Designing a small helical binder for a rifampin ADP-ribosyltransferase

A surface that mixes greasy and charged side chains poses a chemical problem: a binder must cover the nonpolar groups without stripping water from charges it cannot pair. The target here, the bacterial NAD(+)--rifampin ADP-ribosyltransferase, offered such a site, with aromatic rings and methionines among acidic and basic residues.

Target sequence: MTYASAATGPYYHGTGAQLAVGDLLAPGFGSNFADRALAHIYFSGTLDAATWGCELAKGEGRERIYIVEPTGPFEDDPNLTDKKFPGNPTASYRSRAPLRIVGEVSTWEPHPPERLAEMKAHLARMEAEGGAEIID

Starting binder, 94 residues: QNSSSDQNVIIRAILDAMFDLKDQLEDPDVSREEAIEDLKERMKEIAEESAGYFPGFFKEIMKIIDDALENPDEDDDDLIFKLLDLWFETFGFV

Nothing was measured in a laboratory, and every structure and outcome was computed. The binder met the target mainly through its first and fourth helices. Each design was made from the best one so far, called the baseline, and compared with it. Substitutions always refer to the binder.

The first design was I11A, in helix 1, where the isoleucine rested against target T90. Predicted affinity was lower than that of the starting binder, which remained the baseline. Alanine made no lasting contact, probably because a methyl group could not span the gap.

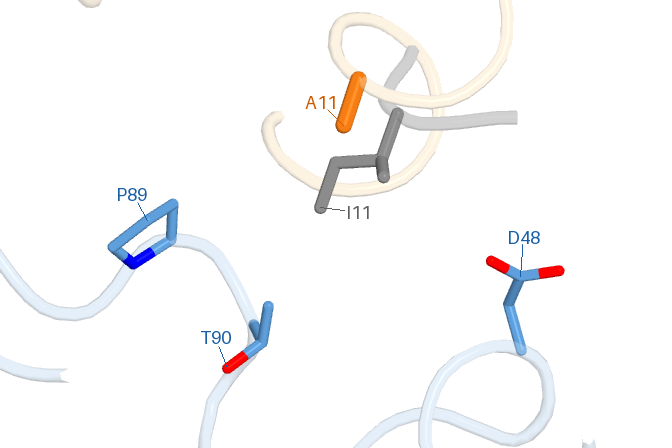
I11A near target D48, P89 and T90, with the old side chain gray, the new one orange and target residues blue. The close-ups each come from a single predicted structure, whose polar contacts are dashed; some don't hold up in repeat predictions, and the text doesn't count them.

F81H changed a helix 4 ring that lay against target H122 and R125. With it, the binder was predicted to bind more tightly, and this became the baseline. Histidine kept those contacts and added a hydrogen bond to R125, suggesting that this polar edge suited a ring with hydrogen-bonding nitrogens.

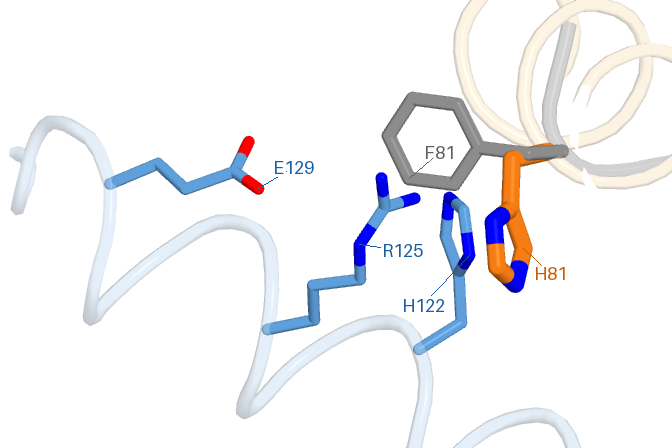
F81H with target H122, R125 and E129.

L86K replaced a helix 4 leucine that touched target K84 and F85. It produced a loss in predicted binding and was dropped. The lysine found no stable partner, the binder moved, and its W87 left target W52. A positive charge was probably ill suited to a spot between a lysine and a phenyl ring.

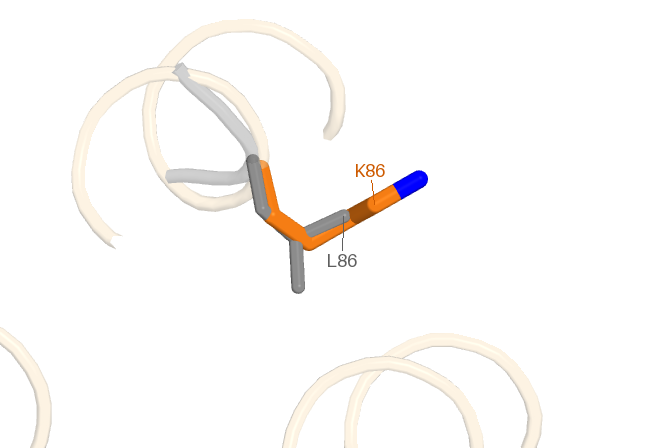
L86K, with the old binder superimposed on the new pose and no target residue near enough to draw.

T90V exchanged a hydroxyl for a methyl group where the binder's threonine met target F85. Computed affinity fell below the baseline's. Valine still touched F85, but binder L86 no longer did, so the change may have disturbed the packing around that ring.

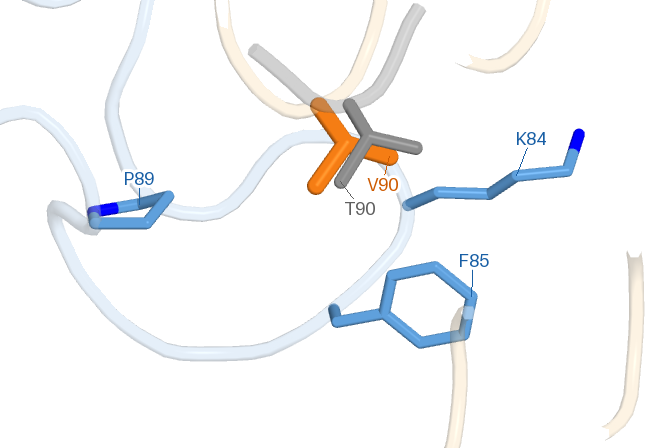
T90V beside target K84, F85 and P89.

F19V shortened a helix 1 residue that spread across target R115, E118 and M119. The binder was predicted to bind far more loosely. Valine reached only R115, and binder H81 lost its contact with target H122 and its hydrogen bond to R125. The broad ring had apparently helped seat the binder along this target helix.

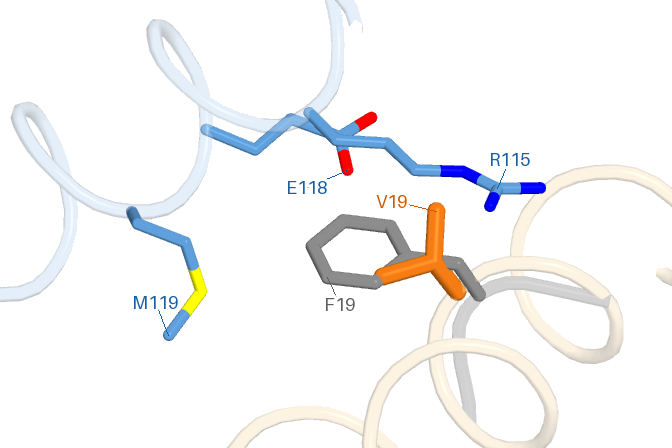
F19V with target R115, E118 and M119.

L86R put arginine in place of the leucine beside target K84 and F85. It produced a large loss in predicted binding, and the binder could not be placed reliably. As with lysine, the likely cause was the exchange of a nonpolar contact for a positive charge near K84.

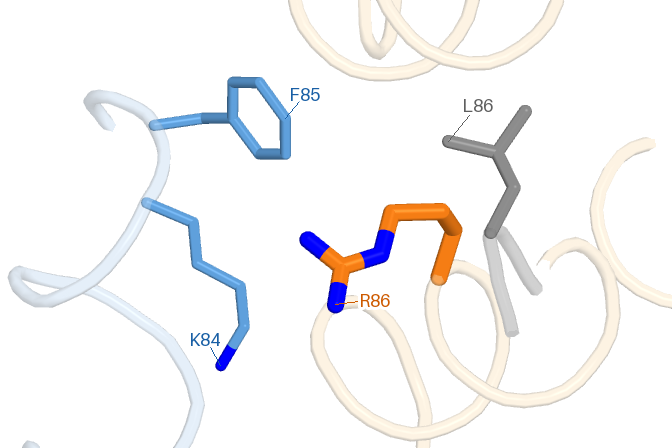
L86R next to target K84 and F85.

W87L+F91S+G92H+F93S remodelled the end of helix 4 and the following loop. W87 had lain against target W52 and M119, F91 against P89, and F93 against W52 and L56, while G92 grazed L80 and K83. Predicted affinity was much lower, with no dependable model of the complex. Losing so much aromatic surface was a plausible cause, but no single substitution could be blamed.

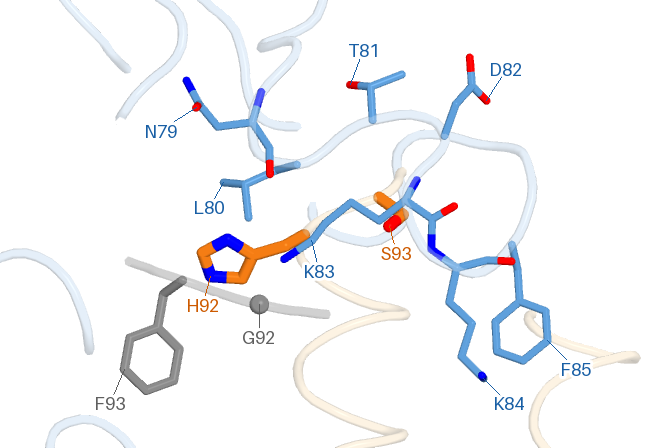
F93S and G92H, overlaid on the earlier design's pose, beside the target loop from N79 to F85.

L84S placed a small polar residue in helix 4 where leucine touched target H122. The binder was predicted to bind about as before, and the baseline stood. Serine only brushed target E118. Other contacts with H122 and M119 lapsed while helix 1 gained some with target L47, P89 and T90, which may have compensated.

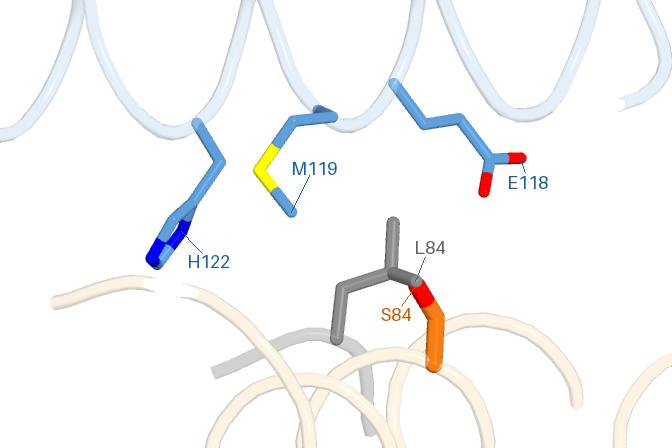
L84S with target E118, M119 and H122.

F57D+H81R+F88Q+E89D reached into helices 3 and 4. F57 had grazed target F85, H81 had engaged H122 and R125, F88 had covered M119, H122 and M126, and E89 had formed a salt bridge with K84. The set produced a loss in predicted binding and was discarded. The binder docked differently, with R81 bonding to the backbone of target D35 and Q88 to that of L24 and A26. Together, the changes seemed to spoil the match with the original site.

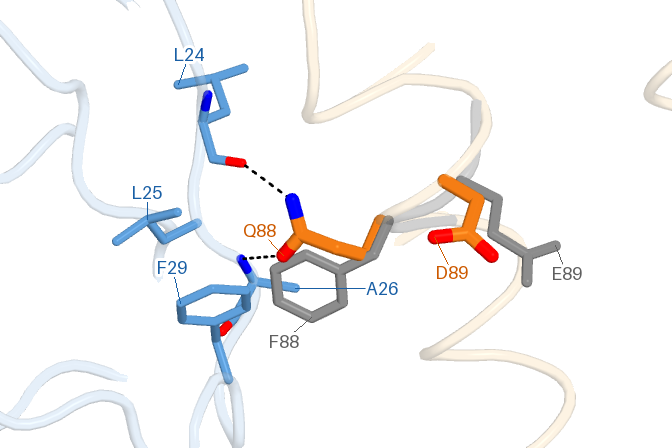
F88Q and E89D, with the old binder superimposed on the new pose, and target L24, L25, A26 and F29.

F93G removed the ring in the binder's terminal loop that touched target W52 and L56. Predicted affinity was higher, and the substitution joined F81H in the baseline. Glycine merely skimmed target N79 and L80, but binder R12, D85 and F91 gained contacts with target E109, M126 and T90, respectively. A smaller, more flexible tail may have let the helices settle better.

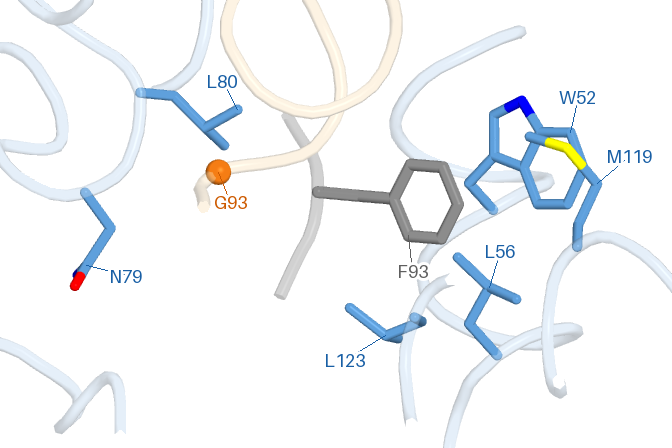
F93G amid target W52, L56, N79, L80, M119 and L123.

I11L+R12L+L84V+E89Y altered both contact helices. I11 now touched target D48, R12 lay along E109 and H111 with a hydrogen bond to the E109 backbone, L84 met H122, and E89 met K84. The binder was predicted to bind far more loosely, and its position became uncertain. Replacing charged residues beside opposite charges may have contributed, though the effects could not be separated.

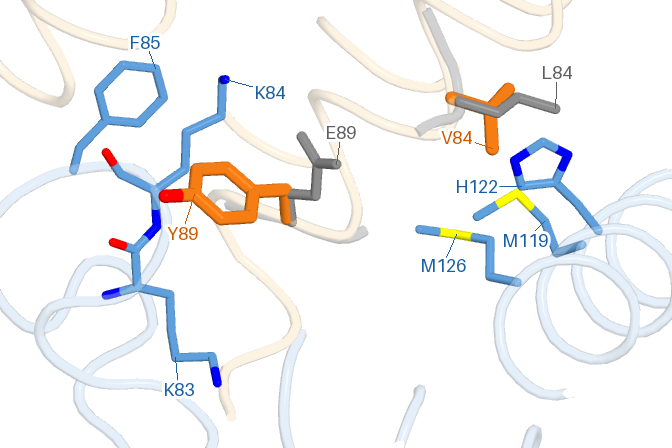
E89Y and L84V, overlaid on the earlier design's pose, with target K83, K84, F85, M119, H122 and M126.

F88W enlarged the helix 4 ring that sat among target M119, H122, L123 and M126. It produced a loss in predicted binding, leaving the baseline unchanged. The indole reached target W52 and L56 but gave up H122 and L123, and binder L15 lost its contact with W52. In these surroundings, the larger ring appeared to trade contacts without improving the fit.

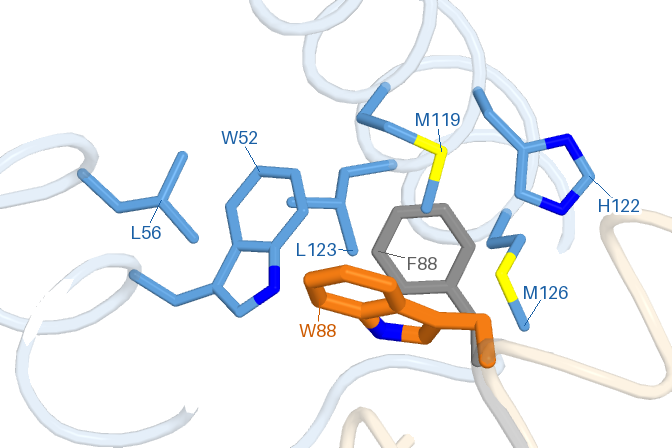
F88W among target W52, L56, M119, H122, L123 and M126.

I11N+G56L+L84M+L86W changed residues that touched target D48, F85 (faintly), H122, and the K84 and F85 pair, respectively. Computed affinity was much lower. M84 reached target M119 as well as H122, but N11 made only glancing contacts, L56 made none that lasted, and W86 kept only F85. Binder L15 and F54 also parted from target M119 and P89. Added bulk may have pushed the surfaces out of register, although no substitution was isolated.

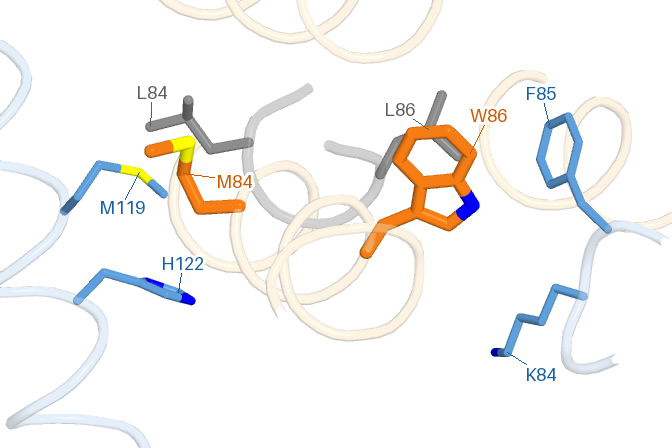
L86W and L84M with target K84, F85, M119 and H122.

N8E+D73E+F88W+G92M came next. N8 had touched target L47 and bonded to the D48 backbone, D73 lay in a loop without a partner, F88 sat among M119, H122, L123 and M126, and G92 grazed L80. The binder was predicted to bind more tightly, and all four substitutions entered the baseline. E8 hydrogen-bonded to the backbone of target L47 and D48, as suits a carboxylate near the start of a helix, while E73 remained unpaired. W88 contacted target W52, L56, M119 and L123, and M92 contacted A49 and W52. Binder D78 gained a salt bridge to target R125, and H81 gained hydrogen bonds to H122 and E129, although R12 left E109 and H111. Since F88W alone had lowered predicted binding, the gain presumably depended on its companions, perhaps through M92 and W88 enclosing W52 together.

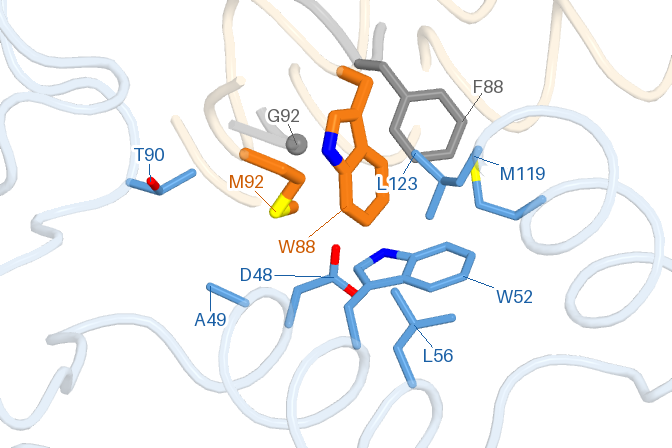
F88W and G92M with target D48, A49, W52, L56, T90, M119 and L123.

L79F changed a helix 4 leucine that had no persistent contact with the target. It produced no net change in predicted binding and was not kept. Phenylalanine found no partner either, consistent with a position outside the interface.

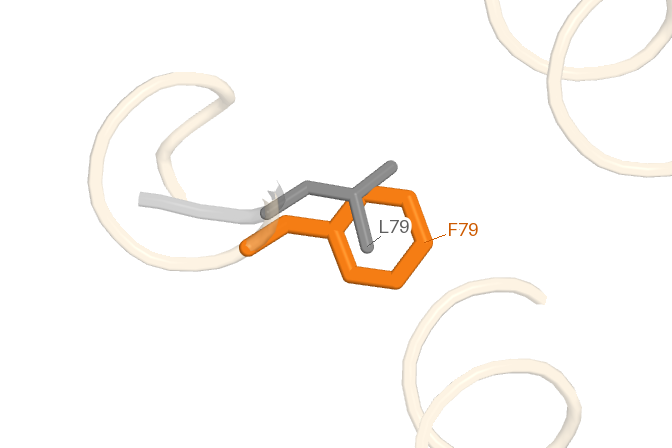
L79F, with no target residue near enough to draw.

Q7T+F19I+D78V+V94M spanned the chain. Q7 had brushed target P89, F19 had rested on R115 and E118, D78 had paired with R125, and V94 had touched A132 while bonding backbone to backbone with N79. Predicted affinity was far lower, and no trustworthy arrangement emerged. The result echoed F19V, which also put a beta-branched residue in place of the ring, but the other substitutions, including removal of the D78 charge, could have contributed.

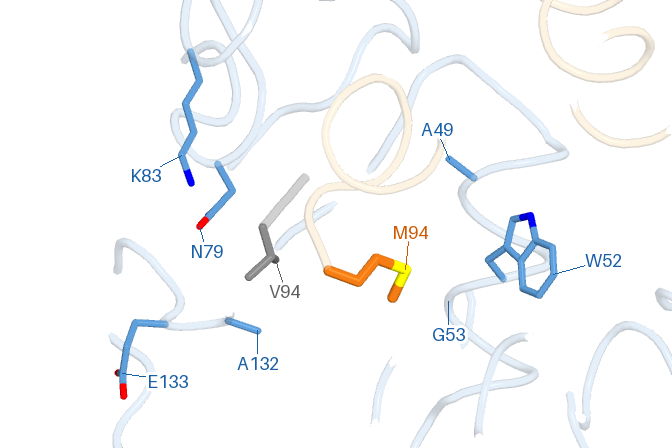
V94M, overlaid on the earlier design's pose, with target A49, W52, N79, K83 and A132.

D85T replaced a helix 4 aspartate that hydrogen-bonded to target H122 and touched M126, but lay near the like charge of E129. The binder was predicted to bind much as before, so the baseline was retained. Threonine kept only the M126 contact. Relief of repulsion may have balanced the lost hydrogen bonds.

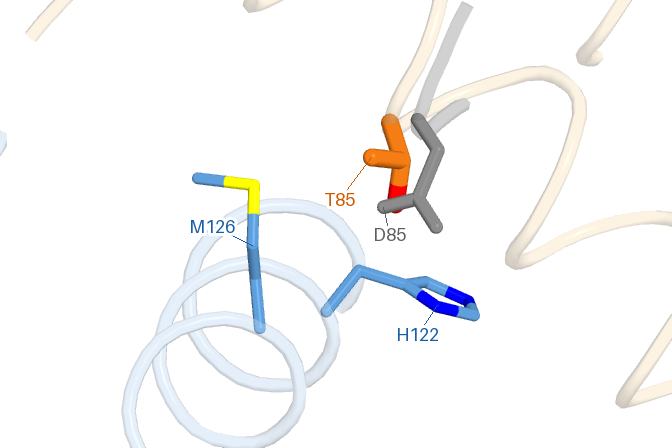
D85T with target H122 and M126.

The best design overall carried N8E+D73E+F81H+F88W+G92M+F93G. It was predicted to bind far better than the starting binder, through a confidently modelled interface.

Final sequence: QNSSSDQEVIIRAILDAMFDLKDQLEDPDVSREEAIEDLKERMKEIAEESAGYFPGFFKEIMKIIDDALENPEEDDDDLIHKLLDLWWETFMGV

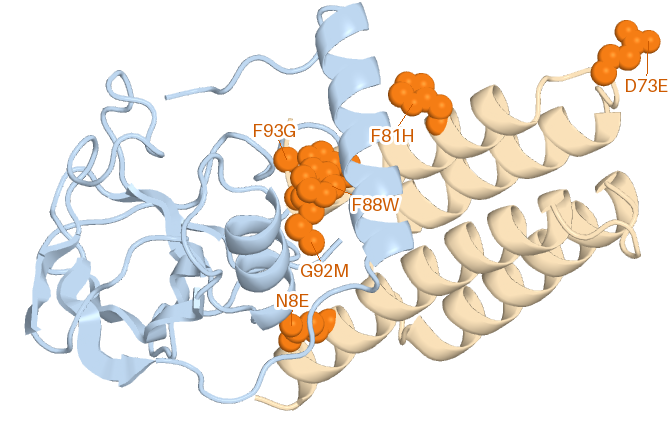
The final complex, with the target pale blue, the binder pale orange and side chains that differ from the start as orange spheres.

For this target, the predictions favored a nonpolar core with a polar rim. Single substitutions supported a broad aromatic ring at binder position 19 against target R115 and E118, isoleucine over alanine at 11, and leucine at 86 with threonine at 90 against target F85. In the best design, binder W87, W88 and M92 gathered around target W52, and F54 and F91 met P89, although tryptophan at 88 was favored only in combination. At the rim, the predictions favored histidine at binder position 81, facing target H122, R125 and E129. Binder D16, K22 and D78 paired with target R115, E118 and R125, and E8 bonded to the backbone at L47 and D48, but these were not tested individually. Binder positions 79, 84 and 85 tolerated the single substitutions tried. The predictions argued against a positive charge at 86, a small branched residue at 19, phenylalanine rather than glycine at 93, and stripping several aromatic rings from the core at once.